# Side-chain swaps in a minibinder against a Nocardioides acetyltransferase

The target was an acetyltransferase from Nocardioides: MSQQMIAKQRLALVGGGGFGREILDIVDAINAVAPSRAHIEVVGVFDDGQPDRKLLASYDVEHAGTVSDLLDLPDEVSVVVGVAHPYTRSRLVKAVGHRARLTLVHPTATVGRAVRIGRGAVVCSHVSIANHVVIGDDTQIGANSTIGHDCRVGSCVTISPLVAVSGNISLGNGSFLGTGASFKQGLVIGANAVVGSGAAVTQDVEPDTTVVGVPAKPLP

The starting minibinder was: MSLEEKIIEFLELLQEIPGENQQFAKELAEEVEFMKGDIEAIEHLYKQARGMLVSEIQQHGGEGTPKVKRQQELLKEIKEAIEEEKKK

Here is the predicted structure of the unmutated complex.
């Protein structure tokens, strides 16, 4: 009875590549500032490929199996999907079924008033999220990115590092914002849109459209 | 070469070009195994890869160099393979 009342958060990580290891770094940072009873225990890495086992061992974790093997874990083990590609991440989220997805916020991130962050979201180091922002489920926000006031960020969005999202922007589900992109205030970025690295977006982006350049323009 | 091998080679060539896409190309290459057999995921990645190459050419030139020519060939082959797979 008493041991069940002293519960650590147990976490399965999908993806053992570079971004998966960045999530392990976030877990380490969280644990460094939390009391031990609130530590996150990573029970294993689940990857359909062959992640570097020596690199994982340096985090005291193992490649424990494929994504389907994760389904055999006890129900209380939460999951986070450490895969940066938005469409692939959305498919993996469906594959893990009803299992609870853990939200991870790096301790160095700043979070404004009235912010809501969805389940399974990952907020990397030195992210700034202004007031009245909504972040959807399983969205990933890369290091040093800024999200302006009143933004609505959808689910399974990938925001790469050093992105400047100005205020009053809507980011559709499954959109991808490349490293160093910047956005004028008040834009609507459609579902599954792809914004190329370094793009300067000054107009709305249609769903399923790729835009690149300064100023950003659609590819055919 | 398999479709995923062509994608990996394309992304490896992007990693050789210092710039904004280098880090993301590395991360995508590590995630390709999750896309195996998922033609819709591969098609979404193809759109990103095409955008990354166009952005590199607009910013740095190099159209006509051996690396960019190889990347253009790989994108063409990837597109054709996607179209062939979607006919099944």
């Amino acid at each position: 009875m008493s041991q069940q009342m002293i519960a650590k958060q147990r976490l399965a990580l999908v993806g053992g590549g570079g971004f998966g290891r960045e999530i392990l770094d976030i877990v380490d940072a969280i644990n460094a500032v939390a009391p031990s009873r609130a530590h996150i225990e990573v029970v294993g890495v689940f990857d359909d490929g062959q992640p570097d086992r020596k690199l994982l061992a340096s985090y005291d974790v193992e490649h424990a199996g494929t994504v389907s093997d994760l389904l055999d874990l006890p129900d209380e083990v939460s999951v986070v999907v450490g895969v940066a590609h938005p469409y692939t991440r959305s498919r993996l989220v469906k594959a893990v079924g009803h299992r609870a997805r853990l939200t991870l916020v790096h301790p160095t991130a700043t979070v404004g008033r009235a912010v809501r962050i969805g389940r399974g979201a990952v907020v990397c180091s030195h992210v700034s999220i202004a007031n009245h922002v909504v972040i959807g489920d399983d969205t990933q926000i890369g290091a040093n990115s800024t999200i302006g006031h009143d933004c609505r960020v959808g689910s399974c969005v990938t925001i790469s590092p050093l992105v400047a999202v100005s205020g009053n922007i809507s980011l559709g589900n499954g959109s991808f914002l490349g490293t160093g992109a910047s956005f004028k205030q008040g834009l609507v970025i459609g579902a599954n849109a792809v914004v190329g690295s370094g793009a300067a977006v000054t107009q709305d982006v249609e769903p399923d459209t790729t835009v690149v350049g300064v100023p950003a323009k659609p590819l055919p | 070469m398999s479709l995923e091998e062509k994608i990996i080679e394309f992304l490896e060539l992007l990693q050789e070009i210092p710039g904004e896409n280098q880090q993301f190309a590395k991360e995508l290459a590590e995630e390709v195994e999750f896309m195996k057999g998922d033609i819709e995921a591969i098609e979404h990645l193809y759109k990103q890869a095409r955008g990354m190459l166009v952005s590199e050419i607009q910013q740095h030139g190099g159209e006509g160099t051996p690396k960019v020519k190889r990347q253009q060939e790989l994108l063409k082959e990837i597109k054709e393979a996607i179209e062939e797979e979607k006919k099944k």

All structures and binding outcomes here were computed rather than measured.

## Glu31→Asp/Glu56→Lys

One would expect Glu31→Asp/Glu56→Lys to bind far more weakly than the start, which remained the working design. Binder Glu31 had rested against target Val83 and Ala84 and hydrogen-bonded to the backbone of Ala84 and His85, while binder Glu56 had no stable partner. The variant could not be placed reliably, and neither swap could be blamed alone.

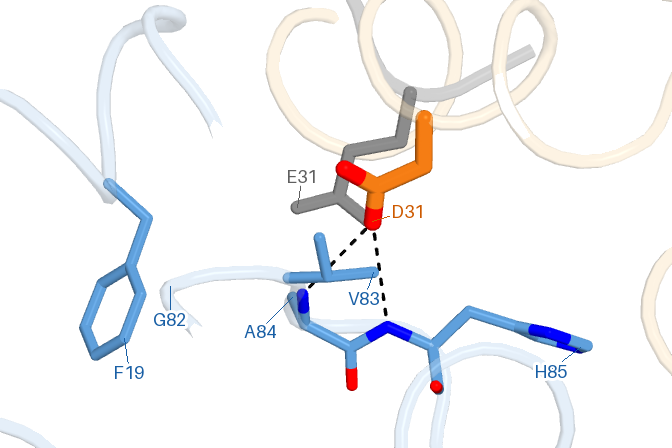
Glu31→Asp near target Val83, Ala84 and His85, with the old side chain gray, the new one orange and target residues blue. Only one of the repeated predictions is pictured each time, with dashes for its possible hydrogen bonds; the text counts only contacts that most of the models share.

## Glu30→Arg/Leu45→Met

Glu30→Arg/Leu45→Met was modelled as a severely compromised binder. Binder Glu30 had lain against target Gly17 and hydrogen-bonded to the Gly18 backbone; binder Leu45 only grazed target His85. No dependable pose emerged, but arginine may suit this glycine-rich loop poorly, since its side chain cannot accept hydrogen bonds from backbone amides.

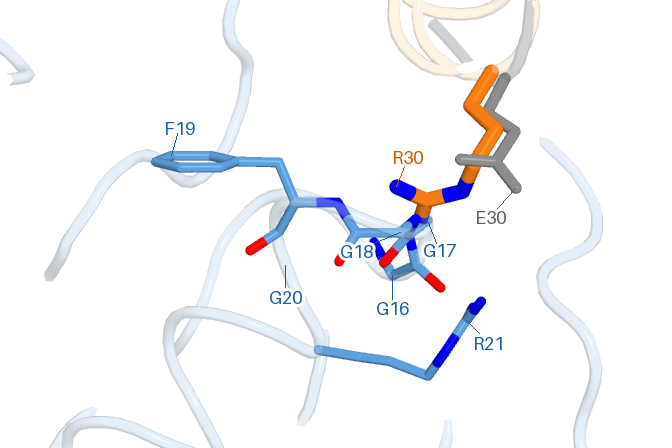
Glu30→Arg, overlaid on the earlier pose, near target Gly17, Gly18 and Arg21.

## Glu31→Val/Phe34→Glu/Leu45→Gln

Glu31→Val/Phe34→Glu/Leu45→Gln was a predicted regression from the working design. Binder Phe34 had filled a target pocket whose lining included Val14, Val67, Val83 and Leu92. Burying a charge there would probably be costly, as would losing binder Glu31's hydrogen bonds, though the variant's placement was uncertain.

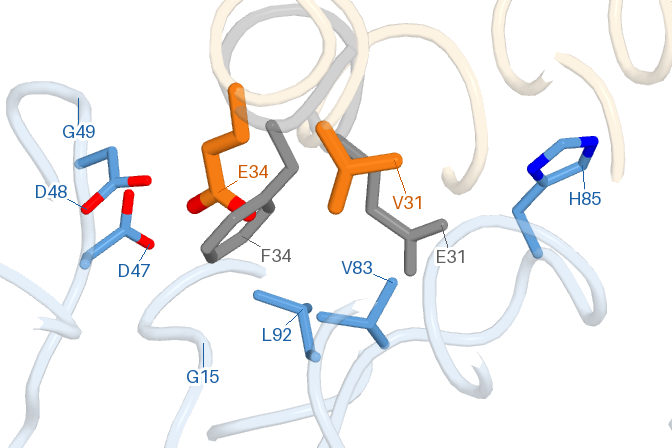
Phe34→Glu and Glu31→Val, overlaid on the earlier pose, near target Asp47, Val83 and His85.

## Glu20→Tyr/His44→Val

With Glu20→Tyr/His44→Val, predicted recognition of the target was poorer. Glu20, in a binder loop, had touched target Ser197, and His44, on binder helix 3, had met target Tyr87 and Asn192. Without a trustworthy pose, the cause stayed unclear.

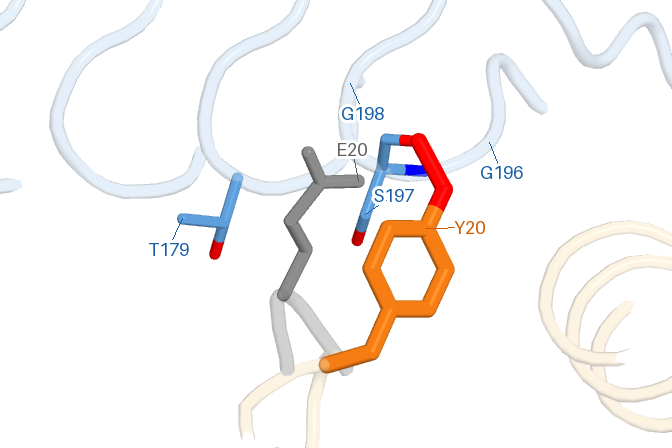
Glu20→Tyr near target Thr179 and Ser197.

## Phe24→Leu/Phe34→Ile

The computed verdict on Phe24→Leu/Phe34→Ile was a large loss. Binder Phe24 had leaned on target Phe176, while binder Phe34 occupied the pocket. The smaller, branched isoleucine might underfill that space, but no reliable complex was available to check.

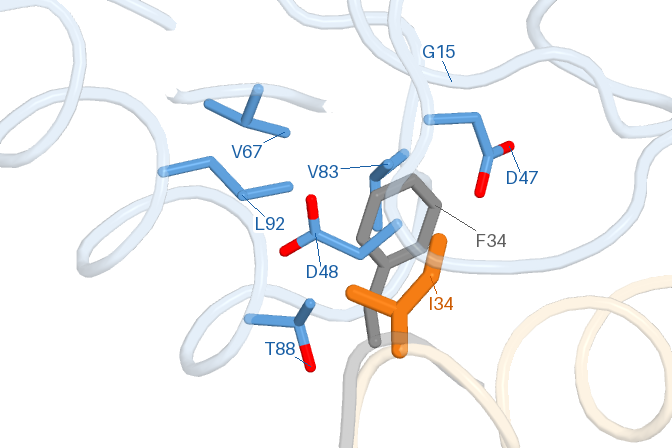
Phe34→Ile among target Val67, Val83, Thr88 and Leu92.

## Glu20→Leu/Leu45→Asn/Arg50→Trp

Glu20→Leu/Leu45→Asn/Arg50→Trp was expected to bind much more weakly than the working design. Binder Arg50 had hydrogen-bonded to the backbone of target Pro220. That bond and the contacts with target Ser197 and His85 were all at stake, and the variant found no convincing pose.

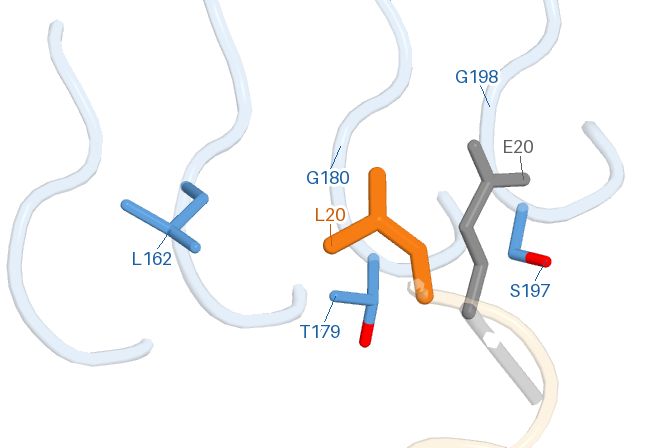
Glu20→Leu near target Leu162, Thr179 and Ser197.

## Glu30→Ile

Glu30→Ile behaved in prediction as a badly compromised binder. Its pose was unresolved, but this swap stood alone. Isoleucine's side chain cannot hydrogen-bond to the target's Gly18 backbone, suggesting that this polar contact mattered. The start remained the working design.

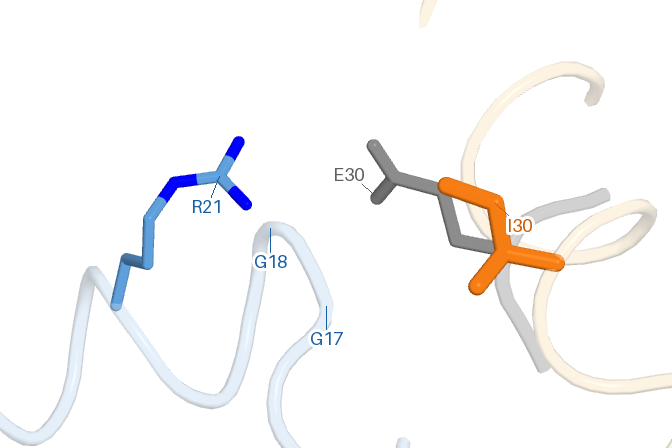
Glu30→Ile beside target Gly17, Gly18 and Arg21.

## Glu27→Tyr

Glu27→Tyr was a large predicted improvement and became the working design. Glu27, on binder helix 2, had held a negative charge close to target Glu22. Tyrosine instead hydrogen-bonded to Glu22 and settled against target Gly18, Phe19 and Ala84. Relieving the repulsion and adding ring contacts probably both helped.

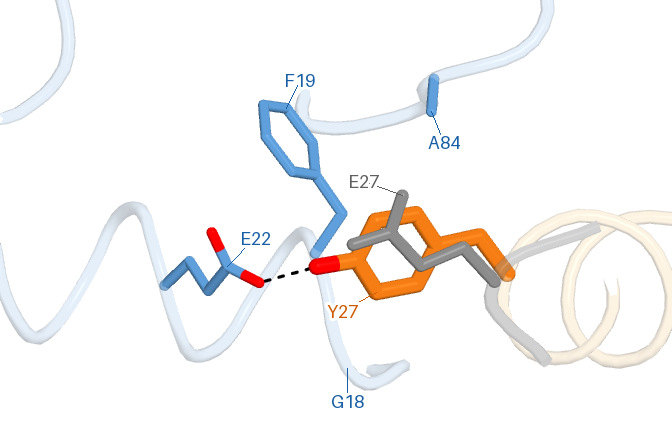
Glu27→Tyr with target Gly18, Phe19, Glu22 and Ala84.

## Glu31→Ile/Glu33→Asp/Gln58→Ile

With Glu31→Ile/Glu33→Asp/Gln58→Ile, modelled recognition was far poorer. Binder Ile31 touched target Val83, His85 and Thr88 but lacked glutamate's hydrogen bonds to the backbone. Binder Asp33 reached target Gly49 but no longer Asp48, Ile58 met target Val212, and Tyr27 lost target Ala84. The missing hydrogen bonds were a plausible cause, though not an isolated one.

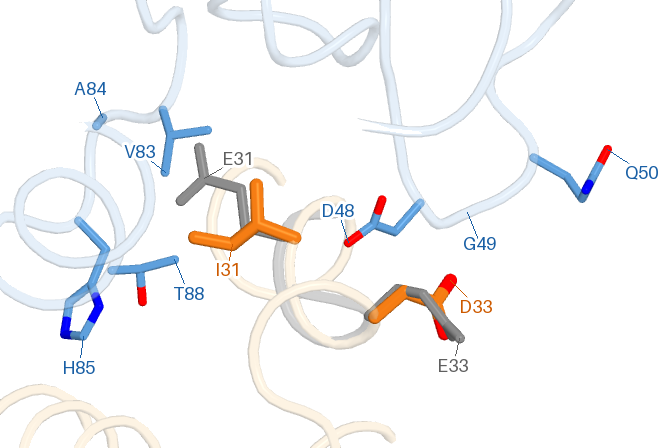
Glu31→Ile and Glu33→Asp near target Asp48, Gly49, Ala84 and His85.

## Phe24→Met/Gln48→Ile

The predicted verdict on Phe24→Met/Gln48→Ile was a gain, and both swaps were kept. Binder Met24 retained target Ala84 and Phe176 and added Ser160, while binder Ile48 touched target Val194 as well as Phe176. Elsewhere, binder His44 gained a hydrogen bond to target His85, and binder Glu40 lost one to target Tyr87. Together, the swaps may have fitted the hydrophobic patch around Phe176 better.

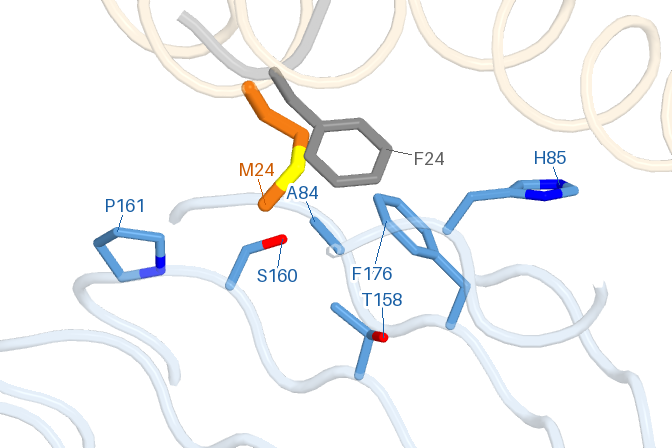
Phe24→Met near target Ala84, Ser160 and Phe176.

## Glu30→Asp

One would expect Glu30→Asp to bind about as tightly as the working design, which stayed unchanged. The shorter acid kept the hydrogen bond to target Gly18's backbone and also touched Gly17. The carboxylate apparently mattered more than its reach.

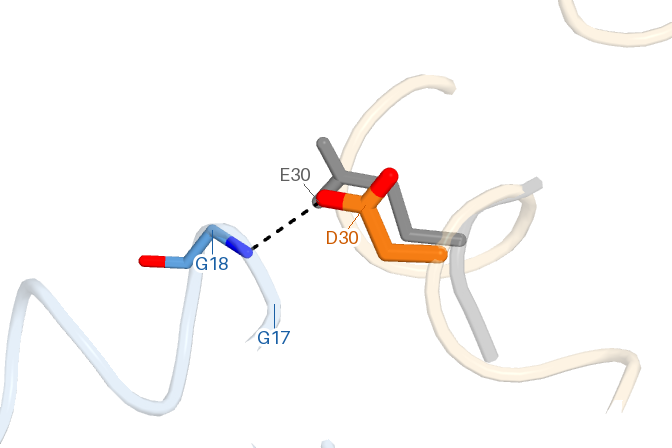
Glu30→Asp beside target Gly17 and Gly18.

## Leu14→Met/Glu30→Asp/Gly51→Ala

Leu14→Met/Glu30→Asp/Gly51→Ala was modelled as an improved binder and became the working design. Binder Gly51 had brushed target Val212 and Leu219; alanine added equally light contacts with Val194, Gly196 and Thr210. Binder Asp30 kept the bond to target Gly18, and binder position 14 had no lasting target contact before or after.

Since Glu30→Asp alone had been neutral, the other swaps probably contributed. Alanine could fill a small gap and steady helix 3, but an indirect effect of Met14 could not be excluded.

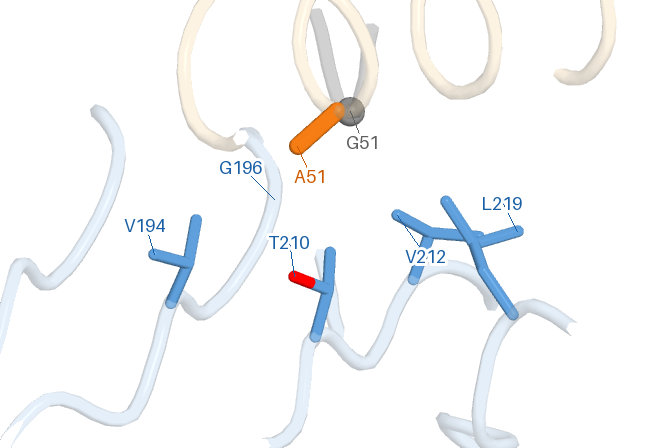
Gly51→Ala near target Val194, Thr210, Val212 and Leu219.

## Glu4→Gln/Glu31→Asp

Glu4→Gln/Glu31→Asp brought essentially no predicted change and was not kept. Binder position 4 made no steady target contact either way. Binder Asp31 preserved the hydrogen bonds to the backbone of target Ala84 and His85. Nearby, binder Leu28 gained contact with target Ala84 and Phe176, while binder Tyr27 lost packing against Glu22 and Ala84, and binder Gln23 lost its bond to Glu22.

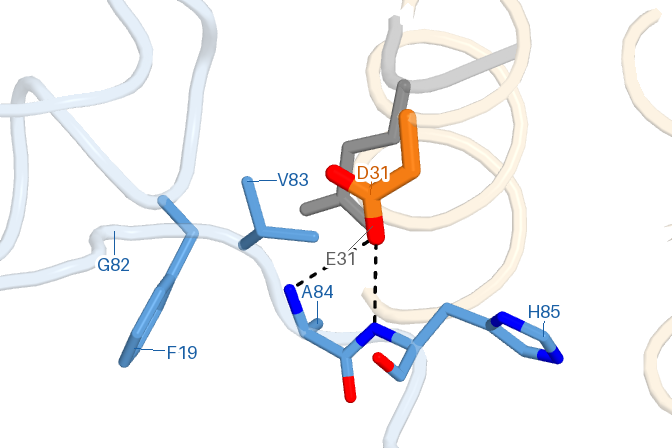
Glu31→Asp near target Phe19, Ala84 and His85.

## Glu31→Asp

With Glu31→Asp alone, predicted recognition was intact, and the working design stood. The same contacts were kept and traded, so either acid seemed adequate here. The earlier loss with Glu31→Asp/Glu56→Lys may therefore have reflected Lys56, or a starting interface less tolerant of the shorter acid.

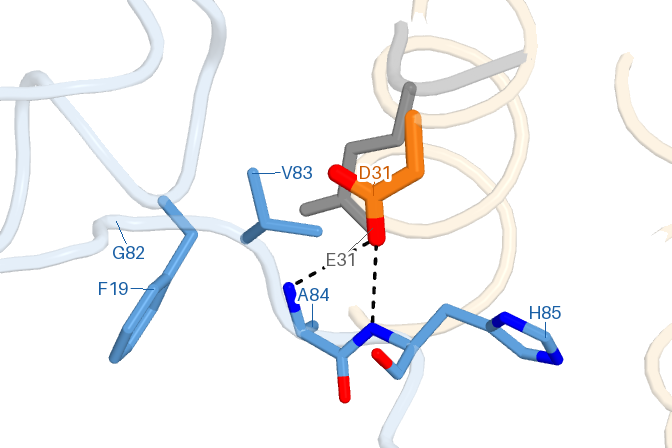
Glu31→Asp beside target Val83, Ala84 and His85.

## Leu28→Pro/Gln58→Ser

For Leu28→Pro/Gln58→Ser, the computed verdict was a heavy loss. Binder Leu28 had rested on target His85, and Gln58 had skimmed target Val212 and Gly213; neither replacement held a contact. Binder Glu20 and Gln23 also lost hydrogen bonds, although Lys47 gained one. Proline lacks a backbone amide hydrogen and may have distorted helix 2, but it was not tested alone.

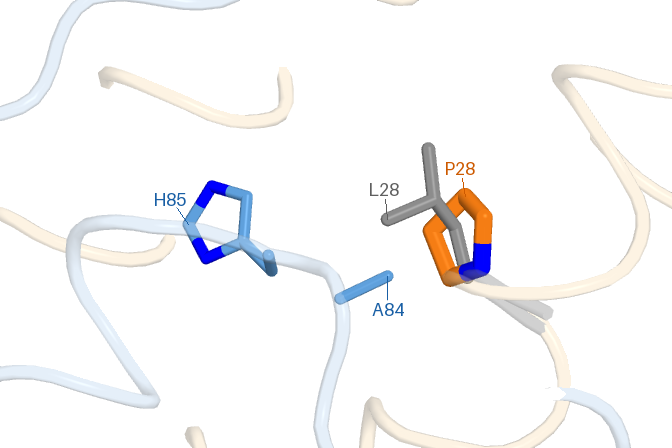
Leu28→Pro near target Ala84 and His85.

## Ile39→Leu/Ile48→Gln

Ile39→Leu/Ile48→Gln was expected to bind more weakly and was dropped. Binder position 39 had no consistent target partner. Binder Gln48 still touched target Phe176 and Val194 and added a hydrogen bond to His85, while binder Glu40 regained its bond to target Tyr87. These contacts did not explain the loss; one possibility was the cost of stripping water from an amide beside a hydrophobic patch.

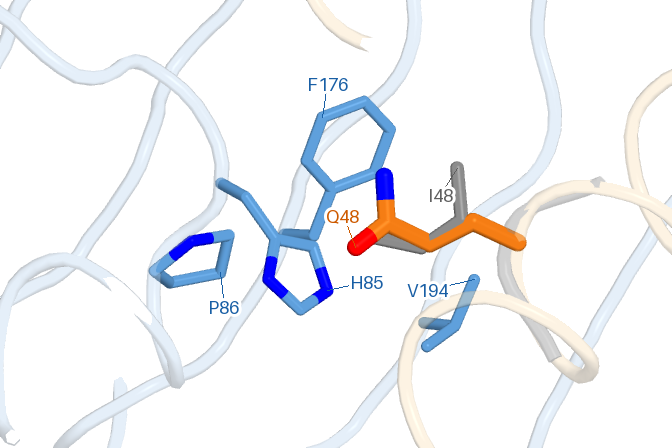
Ile48→Gln near target His85, Phe176 and Val194.

## The final design

The best design carried Leu14→Met/Phe24→Met/Glu27→Tyr/Glu30→Asp/Gln48→Ile/Gly51→Ala and was predicted to bind far better than the start, with a confidently modelled interface.

Its sequence was: MSLEEKIIEFLELMQEIPGENQQMAKYLADEVEFMKGDIEAIEHLYKIARAMLVSEIQQHGGEGTPKVKRQQELLKEIKEAIEEEKKK

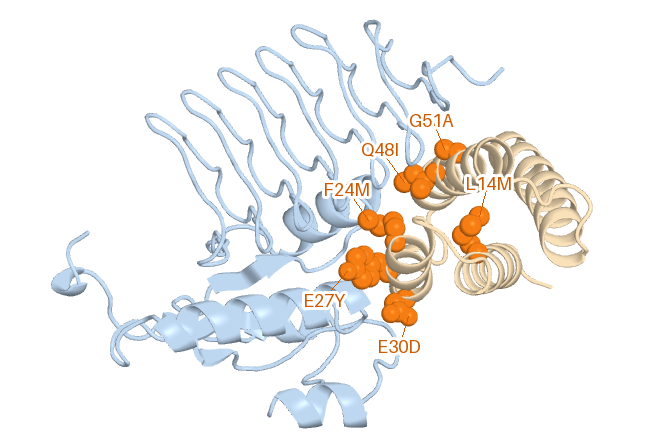
The final complex, with the target pale blue, the binder pale orange and side chains differing from the start as orange spheres.

## What this target wants

The predictions favored an interface carried by binder helix 2: tyrosine at 27 facing target Glu22, either acid at 30 and 31 to hydrogen-bond with the target's loop backbones, and phenylalanine at 34 in the largely hydrophobic pocket. They also favored binder Met24 and Ile48 around target Phe176, and alanine at binder position 51. Support for positions 24, 34, 48 and 51 came only from combined swaps.

The clearest things to avoid were an acid at binder position 27 and isoleucine at 30. Less directly, the predictions argued against arginine at 30, hydrophobic residues at 31, a smaller or charged residue at 34, and proline within helix 2.